Side-chain replacements in a minibinder against a rubrerythrin diiron-binding domain

The target is a rubrerythrin diiron-binding domain-containing protein from Acidobacteriota.

Target sequence: MALQLDFAKLQPQDVLDLALFAEREAEEGYHRLAALMAAQGKGELAAFFRRMAAWEQEHQARLEERRRAVFPHAPKNLADRAPWAIELPDDASVTADITPRRALELARAAEISAYEYYTAALDYVTDAGVTSVLELLRKEELGHQRLLEQEIAKL

Starting binder sequence: RNSTIISRAEARRFLNRLARRNRYSPEQRRAFAAEIDRLYRERGEVTLSEYVDEIIARGRRGPMSRAFGREAIEELFRSLEIMREYVR

Modelled complex:
Amino acid sequence: MALQLDFAKLQPQDVLDLALFAEREAEEGYHRLAALMAAQGKGELAAFFRRMAAWEQEHQARLEERRRAVFPHAPKNLADRAPWAIELPDDASVTADITPRRALELARAAEISAYEYYTAALDYVTDAGVTSVLELLRKEELGHQRLLEQEIAKL
Amino acid sequence: RNSTIISRAEARRFLNRLARRNRYSPEQRRAFAAEIDRLYRERGEVTLSEYVDEIIARGRRGPMSRAFGREAIEELFRSLEIMREYVR
């Protein structure tokens, strides 16, 4: 990818705000995949994607709490204005006829991208309140990759 | 200042992300895509700074302005300017 976020220009709260944006995108993506699987009559996979969406919502709650606790007065410099900041997988194939395998592979790619963001942020950020939540979420994203790999193996 | 090259494919992927996040109408998506395609036909590859400058300039004068309306086009321009600032 040619676009690379310049972490040297970020304030610590920006790191959390971008993480929150990424988690919201992940939740929305999982809800979209769940709806497509449900429309195809694939109820178990739809339920799996809804569970993944719920976990991404929990991540948002943790990020929001940490943002509020550590930076209650810091401005939102990027917020929803920086949708470009997180690498997202190409979603051109997210159509009504998407296959279960392709849906799971796209979800896995998104989890890898989130993991890579957390890893890059942790190389830069030193604030203990920020790093503790990023480490937790990175570990959970790796667990999500494992769950998706398990579902792919069942196909 | 930002000399990172933006390919046409990257610009189209960026459009898709914005369109989904901001729920652009089909007309808005087509107008934006058309300006991207026109820019790349005229210039080939561009830097991020050139991309932002050209899309803003074209967006003020053409079908994008009509498709988006004043509020939405200015919000798009702010997103592009923030991108130019925070990407290397």

All structures and binding effects described here are computed, and none has been measured.

The first round tests T4I, which according to the model likely has no effect on binding. Thr4, in the binder's N-terminal loop, only grazes target Ala2 and Leu3, whereas isoleucine rests against Leu3. The added hydrophobic contact apparently counts for little at this edge of the interface, and the starting design remains the parent.

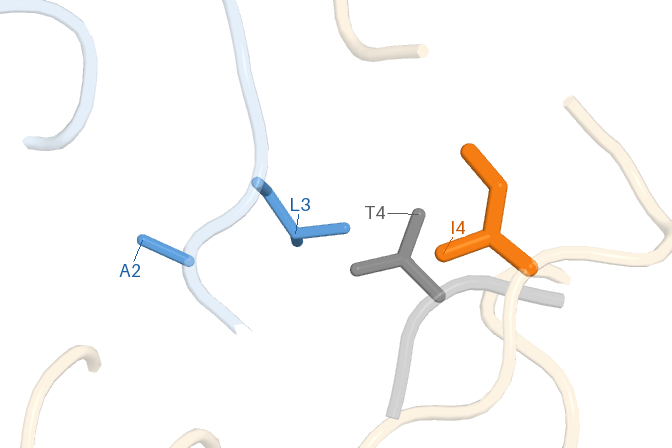
T4I near target Ala2 and Leu3, with the old side chain in gray, the new one in orange and target residues in blue. Each close-up shows one of several predicted models, with close polar atoms joined by dashes; the text follows the consensus of the predictions, so the two can differ.

When I5M+L48R+S79N is modeled, the complex is destabilized, and the binder cannot be placed with confidence. In the parent, Ile5 skims target Ala2, Leu48 lies against target Leu3, and Ser79 hydrogen-bonds to the backbone of target Arg81. A charge beside Leu3 or a larger group in place of the serine could each be disruptive, but the round cannot separate the replacements. All are dropped.

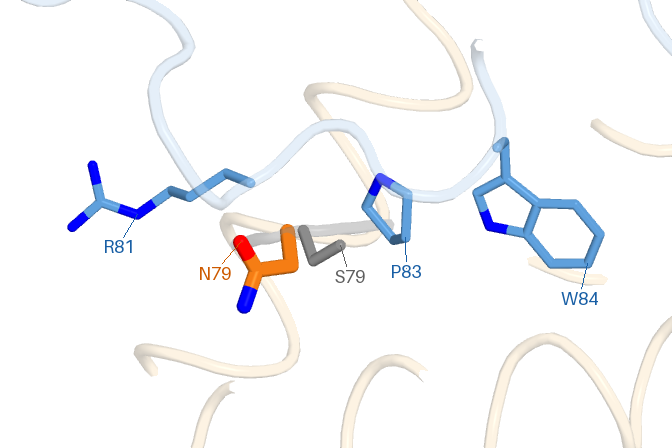
S79N with target Arg81, Pro83 and Trp84.

The predicted outcome of N16R+I82L is a gain in binding. Asn16, in the binder's first helix, has no lasting contact, while the longer, positive arginine forms a salt bridge with target Asp90 and lies against Ala92. In the fifth helix, leucine at position 82 keeps the contact with target Arg81 and trades Trp84 for Leu78. Binder Glu10 and Phe14 also gain contacts with the target's N-terminus, although binder Arg17 loses its salt bridge to Glu87 and binder Arg21 leaves Phe21. Either replacement could be responsible, and both enter the new parent.

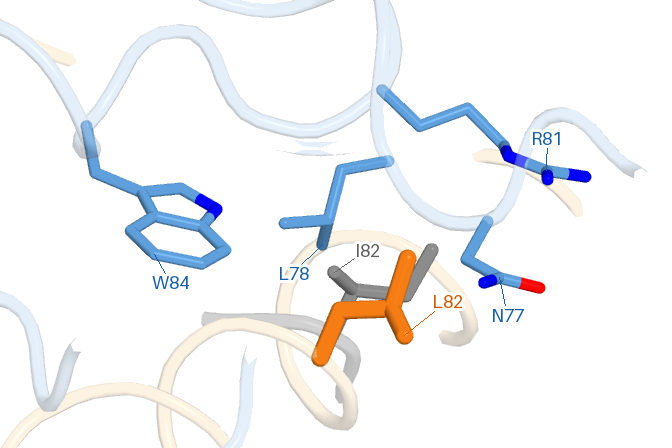
I82L with target Asn77, Leu78, Arg81 and Trp84.

The N2R+R16N+E85K variant is expected to bind on par with the parent, which is retained. Binder position 2 makes no regular contact as either residue, and position 85 hydrogen-bonds to target Lys9 through its own backbone, a bond that survives the charge reversal. Restoring Asn16 gives up the contacts with target Asp90 and Ala92 for a faint one with Asp91. Unless the other replacements compensate, that salt bridge seems to contribute little.

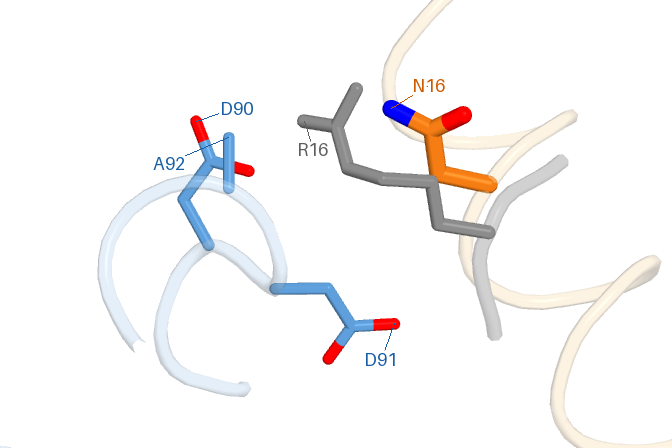
R16N with target Asp90, Asp91 and Ala92.

R17N+R21Q is likely a setback for predicted binding and is not kept. Both positions lie in the binder's first helix. Arg17 hydrogen-bonds to the target backbone at Pro83, Ile86 and Leu88, while the shorter asparagine only rests against Leu88. Glutamine at position 21 exchanges a salt bridge with target Asp80 for packing on Phe21 and Pro83. Arginine can donate hydrogen bonds to several carbonyls at once, so losing that network is a plausible cause, though position 21 may contribute.

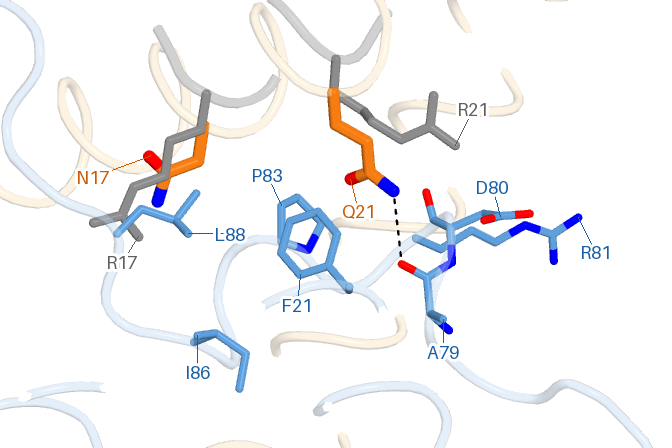
R21Q and R17N with target residues including Phe21, Asp80, Pro83, Ile86 and Leu88.

For this binder, R13K is predicted to help binding greatly. Arg13, in the first helix, lies against target Asp90; lysine keeps this contact and adds a salt bridge with Glu87. Binder Arg20 and Arg21 also settle against target Asp91 and Phe21, respectively. Since the charge is unchanged, the compact ammonium group may simply fit this acidic loop better than a broad guanidinium. The variant becomes the parent.

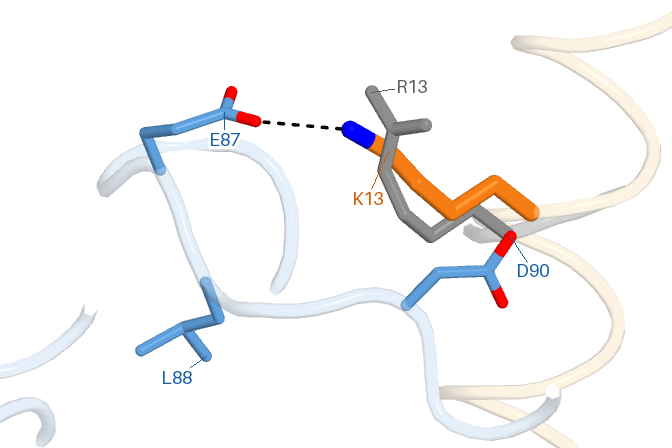
R13K with target Glu87, Leu88 and Asp90.

From what the model says, L18T+E85R probably leaves binding unchanged. Shortening Leu18 in the first helix nearly removes its contact with target Pro83, while Arg85 preserves the backbone hydrogen bond to target Lys9. Binder Leu82 picks up target Trp84. Neither replaced side chain appears essential, and the parent stands.

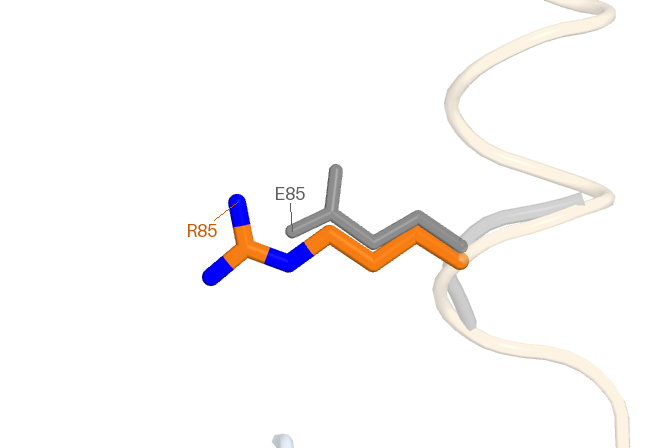
E85R, with no target residue close enough to be drawn.

Modeling R21H+E75V gives a less stable complex, so the pair is discarded. Histidine at binder position 21 contacts target Phe21, Asp80 and Pro83 and hydrogen-bonds to the Asp80 backbone, but lacks arginine's salt bridges to Glu25 and Asp80. Valine at position 75, in the fifth helix, loses glutamate's salt bridge to target Arg81 and offers no steady substitute. Binder Arg17 also trades Pro83 for Glu87, and binder Phe14 leaves Trp84. The cost may come from the lost charge pairs or from these shifts.

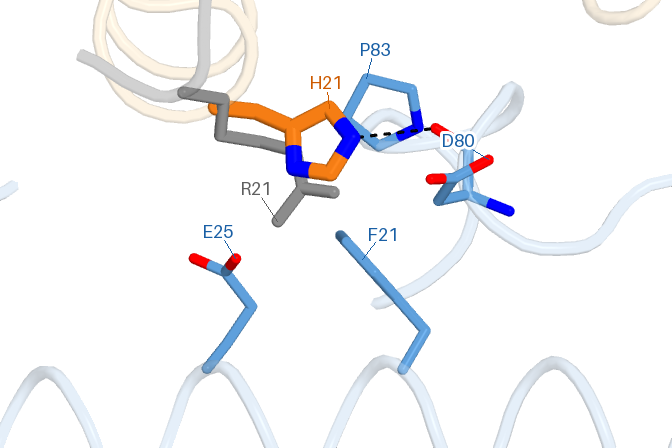
R21H with target Phe21, Glu25, Asp80 and Pro83.

The computed outcome of R17W+M83W+V87I is a loss of binding. Tryptophan at binder position 17 spreads over target Phe21, Glu25, Pro83 and Leu88 and hydrogen-bonds to Glu25, but forfeits arginine's bonds to the Pro83 and Leu88 backbone. At binder positions 83 and 87, the larger residues both keep target Trp84 and lose Leu3, with Ile87 reaching Gln4 and Leu5 instead. Extra bulk apparently does not repay the contacts it displaces, and the parent is unchanged.

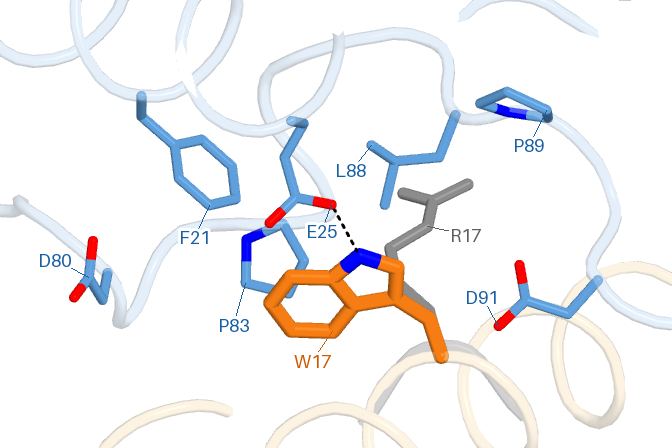
R17W with target residues including Phe21, Glu25, Pro83 and Leu88.

The E10L+L18T+R78L variant is predicted to bind more strongly than the parent. In the binder's first helix, Glu10 touches target Met1 and hydrogen-bonds to its backbone, whereas leucine packs against target Leu3. In the fifth helix, Arg78 sits near the likewise positive target Arg81, and leucine replaces this repulsive pairing with packing. Thr18 again has little contact with target Pro83, and binder Arg21 loses its salt bridge to Asp80. Because L18T earlier belonged to a neutral pair, the leucines are the likelier contributors, though neither is tested alone. All three replacements are carried forward.

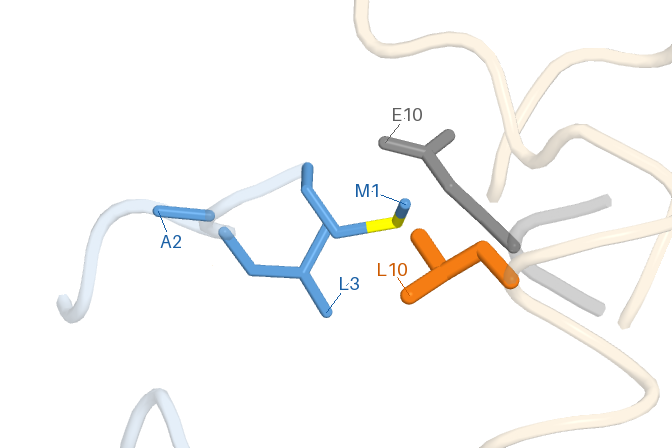
E10L with target Met1, Ala2 and Leu3.

R88E is likely a severe setback for computed binding and is rejected. The binder's C-terminal residue keeps its backbone hydrogen bond to target Gln4 and even adds packing on Gln4 and Leu5. However, it now presents a negative side chain to target Asp6, which formed a salt bridge with the arginine in the starting design. Repulsion is the simplest explanation, and binder Arg16 and Arg20 also lose their packing on target Ala92 and Asp91.

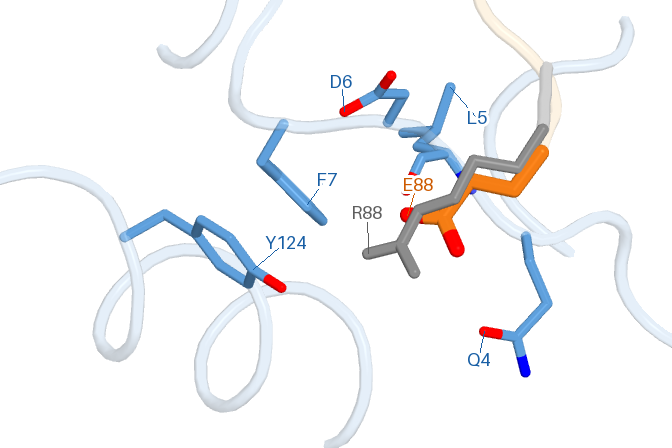
R88E with target residues including Gln4, Leu5 and Asp6.

For this binder, F14M+L82I+Y86R is predicted to hinder binding severely, and no reliable arrangement of the complex emerges. In the parent, all three positions touch target Trp84. Binder Phe14 also covers target Leu3, while binder Tyr86 lies against target Lys9, Leu10 and Leu78 and makes a backbone hydrogen bond with Asp6. Since the starting design accommodates Ile82, suspicion falls on removing the aromatic rings, particularly on placing arginine among hydrophobic residues and beside a lysine. The parent is kept.

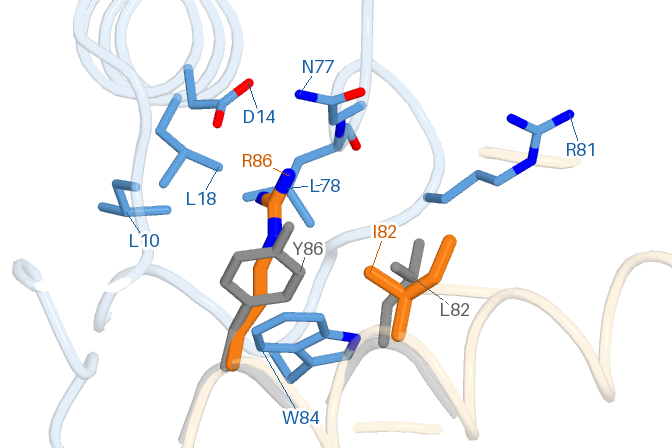
Y86R and L82I, laid onto the parent's pose, with target residues including Leu10, Leu78, Arg81 and Trp84.

According to the model, S79L likely diminishes binding. Ser79, in the binder's fifth helix, hydrogen-bonds to the backbone of target Arg81 and to Trp84. Leucine packs against Arg81 and Pro83 but loses these bonds, and binder Leu82 slips off Trp84. Together with the earlier variant containing S79N, this suggests that the site needs both small size and a hydroxyl group. Serine stays.

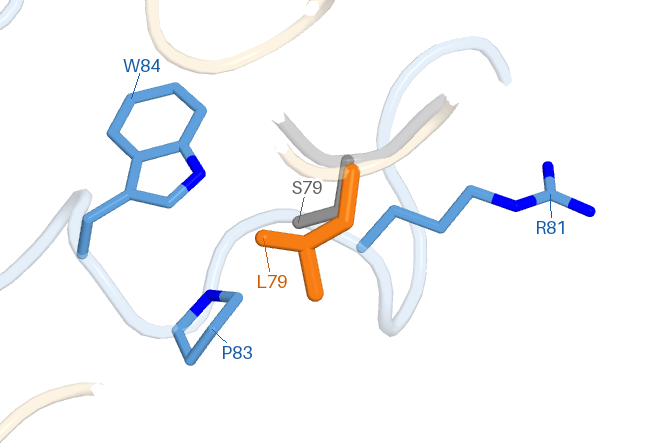
S79L with target Arg81, Pro83 and Trp84.

When R21I+L82I is modeled, the stability of the complex is essentially unaffected. Isoleucine at binder position 21 keeps the packing on target Phe21 and Glu25, losing the salt bridges to Glu25 and Glu28 but also the unfavorable proximity to Arg24. These electrostatic changes may roughly cancel. Binder Ile82 keeps target Arg81 and Trp84 while releasing Leu78. The parent remains, and the result hints that the earlier losses involving position 21 owe much to the accompanying replacements.

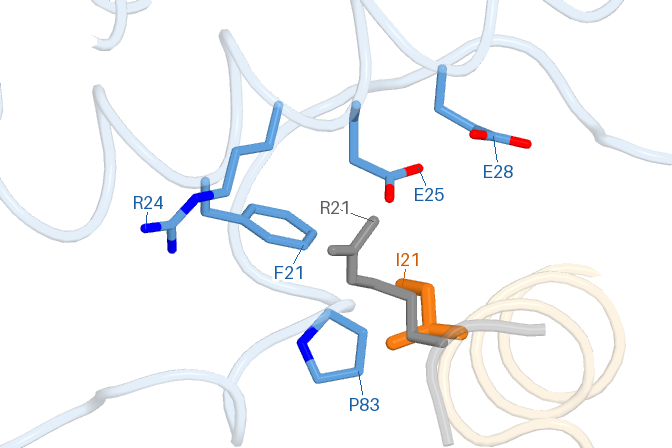
R21I with target Phe21, Arg24, Glu25, Glu28 and Pro83.

The predicted outcome of K13R is a large loss of binding. Arginine at binder position 13 retains the salt bridge to target Glu87 and the contact with Asp90, but lacks lysine's hydrogen bond to the Leu88 backbone. Binder Ser79 also loses its packing on target Arg81. These modest changes do not fully explain the size of the effect, but the preference for lysine now holds in both directions, and Lys13 is retained.

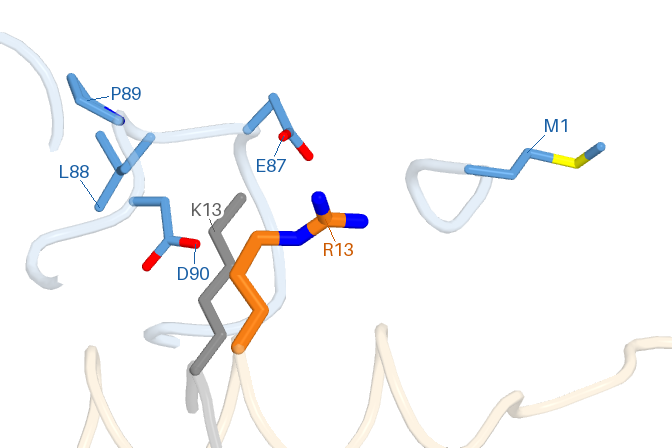
K13R with target residues including Glu87, Leu88 and Asp90.

The R17M+E85Y variant is predicted to bind more weakly than the parent and is set aside. Methionine at binder position 17 preserves the packing on target Pro83 and Leu88 but not the hydrogen bonds to their backbone. Binder Tyr85 keeps its backbone bond to target Lys9 and adds packing there. Position 85 has otherwise been tolerant, whereas every variant lacking Arg17 has fared worse, so the missing hydrogen bonds are the more probable cause.

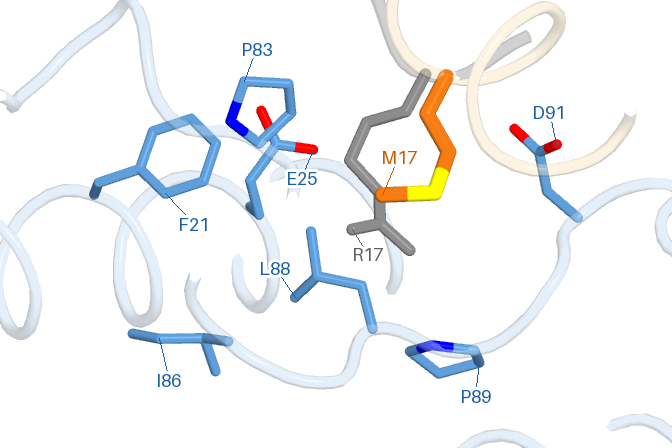
R17M with target residues including Pro83, Ile86 and Leu88.

The best design overall comes from the tenth round and carries E10L+R13K+N16R+L18T+R78L+I82L. It is predicted to bind far better than the starting design, with a confidently modeled interface.

Final binder sequence: RNSTIISRALARKFLRRTARRNRYSPEQRRAFAAEIDRLYRERGEVTLSEYVDEIIARGRRGPMSRAFGREAIEELFLSLELMREYVR

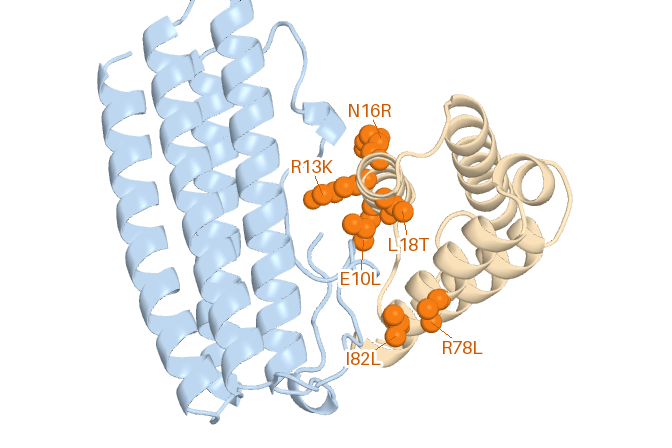
The final complex, with the target in pale blue, the binder in pale orange and side chains that differ from the start as orange spheres.

The predictions favor a binder that covers the target's hydrophobic patch around Leu3, Leu10, Leu78 and Trp84. Binder Phe14 and Tyr86 supply aromatic rings, supported by Leu10, Leu82, Met83 and Val87, although the evidence for these comes from combined replacements. Along the target loop from Pro83 to Asp90, they favor precisely placed hydrogen-bond donors: lysine specifically at binder position 13 and, less directly, arginine at 17. Binder Arg16 and Arg20 complement the neighboring acidic residues. Around target Arg81, the preferred binder residues are a small serine at 79, an acidic Glu75 and an uncharged Leu78.

The clearest things to avoid, by these predictions, are an acid at binder position 88 facing target Asp6, arginine at 13 and bulk at 79. Removing the aromatic pair or exchanging the hydrogen bonds of Arg17 for packing also appears costly. Binder positions 2, 4, 18 and 85 seem to leave the most freedom, and position 21 appears to accept a hydrophobic side chain in place of its charge.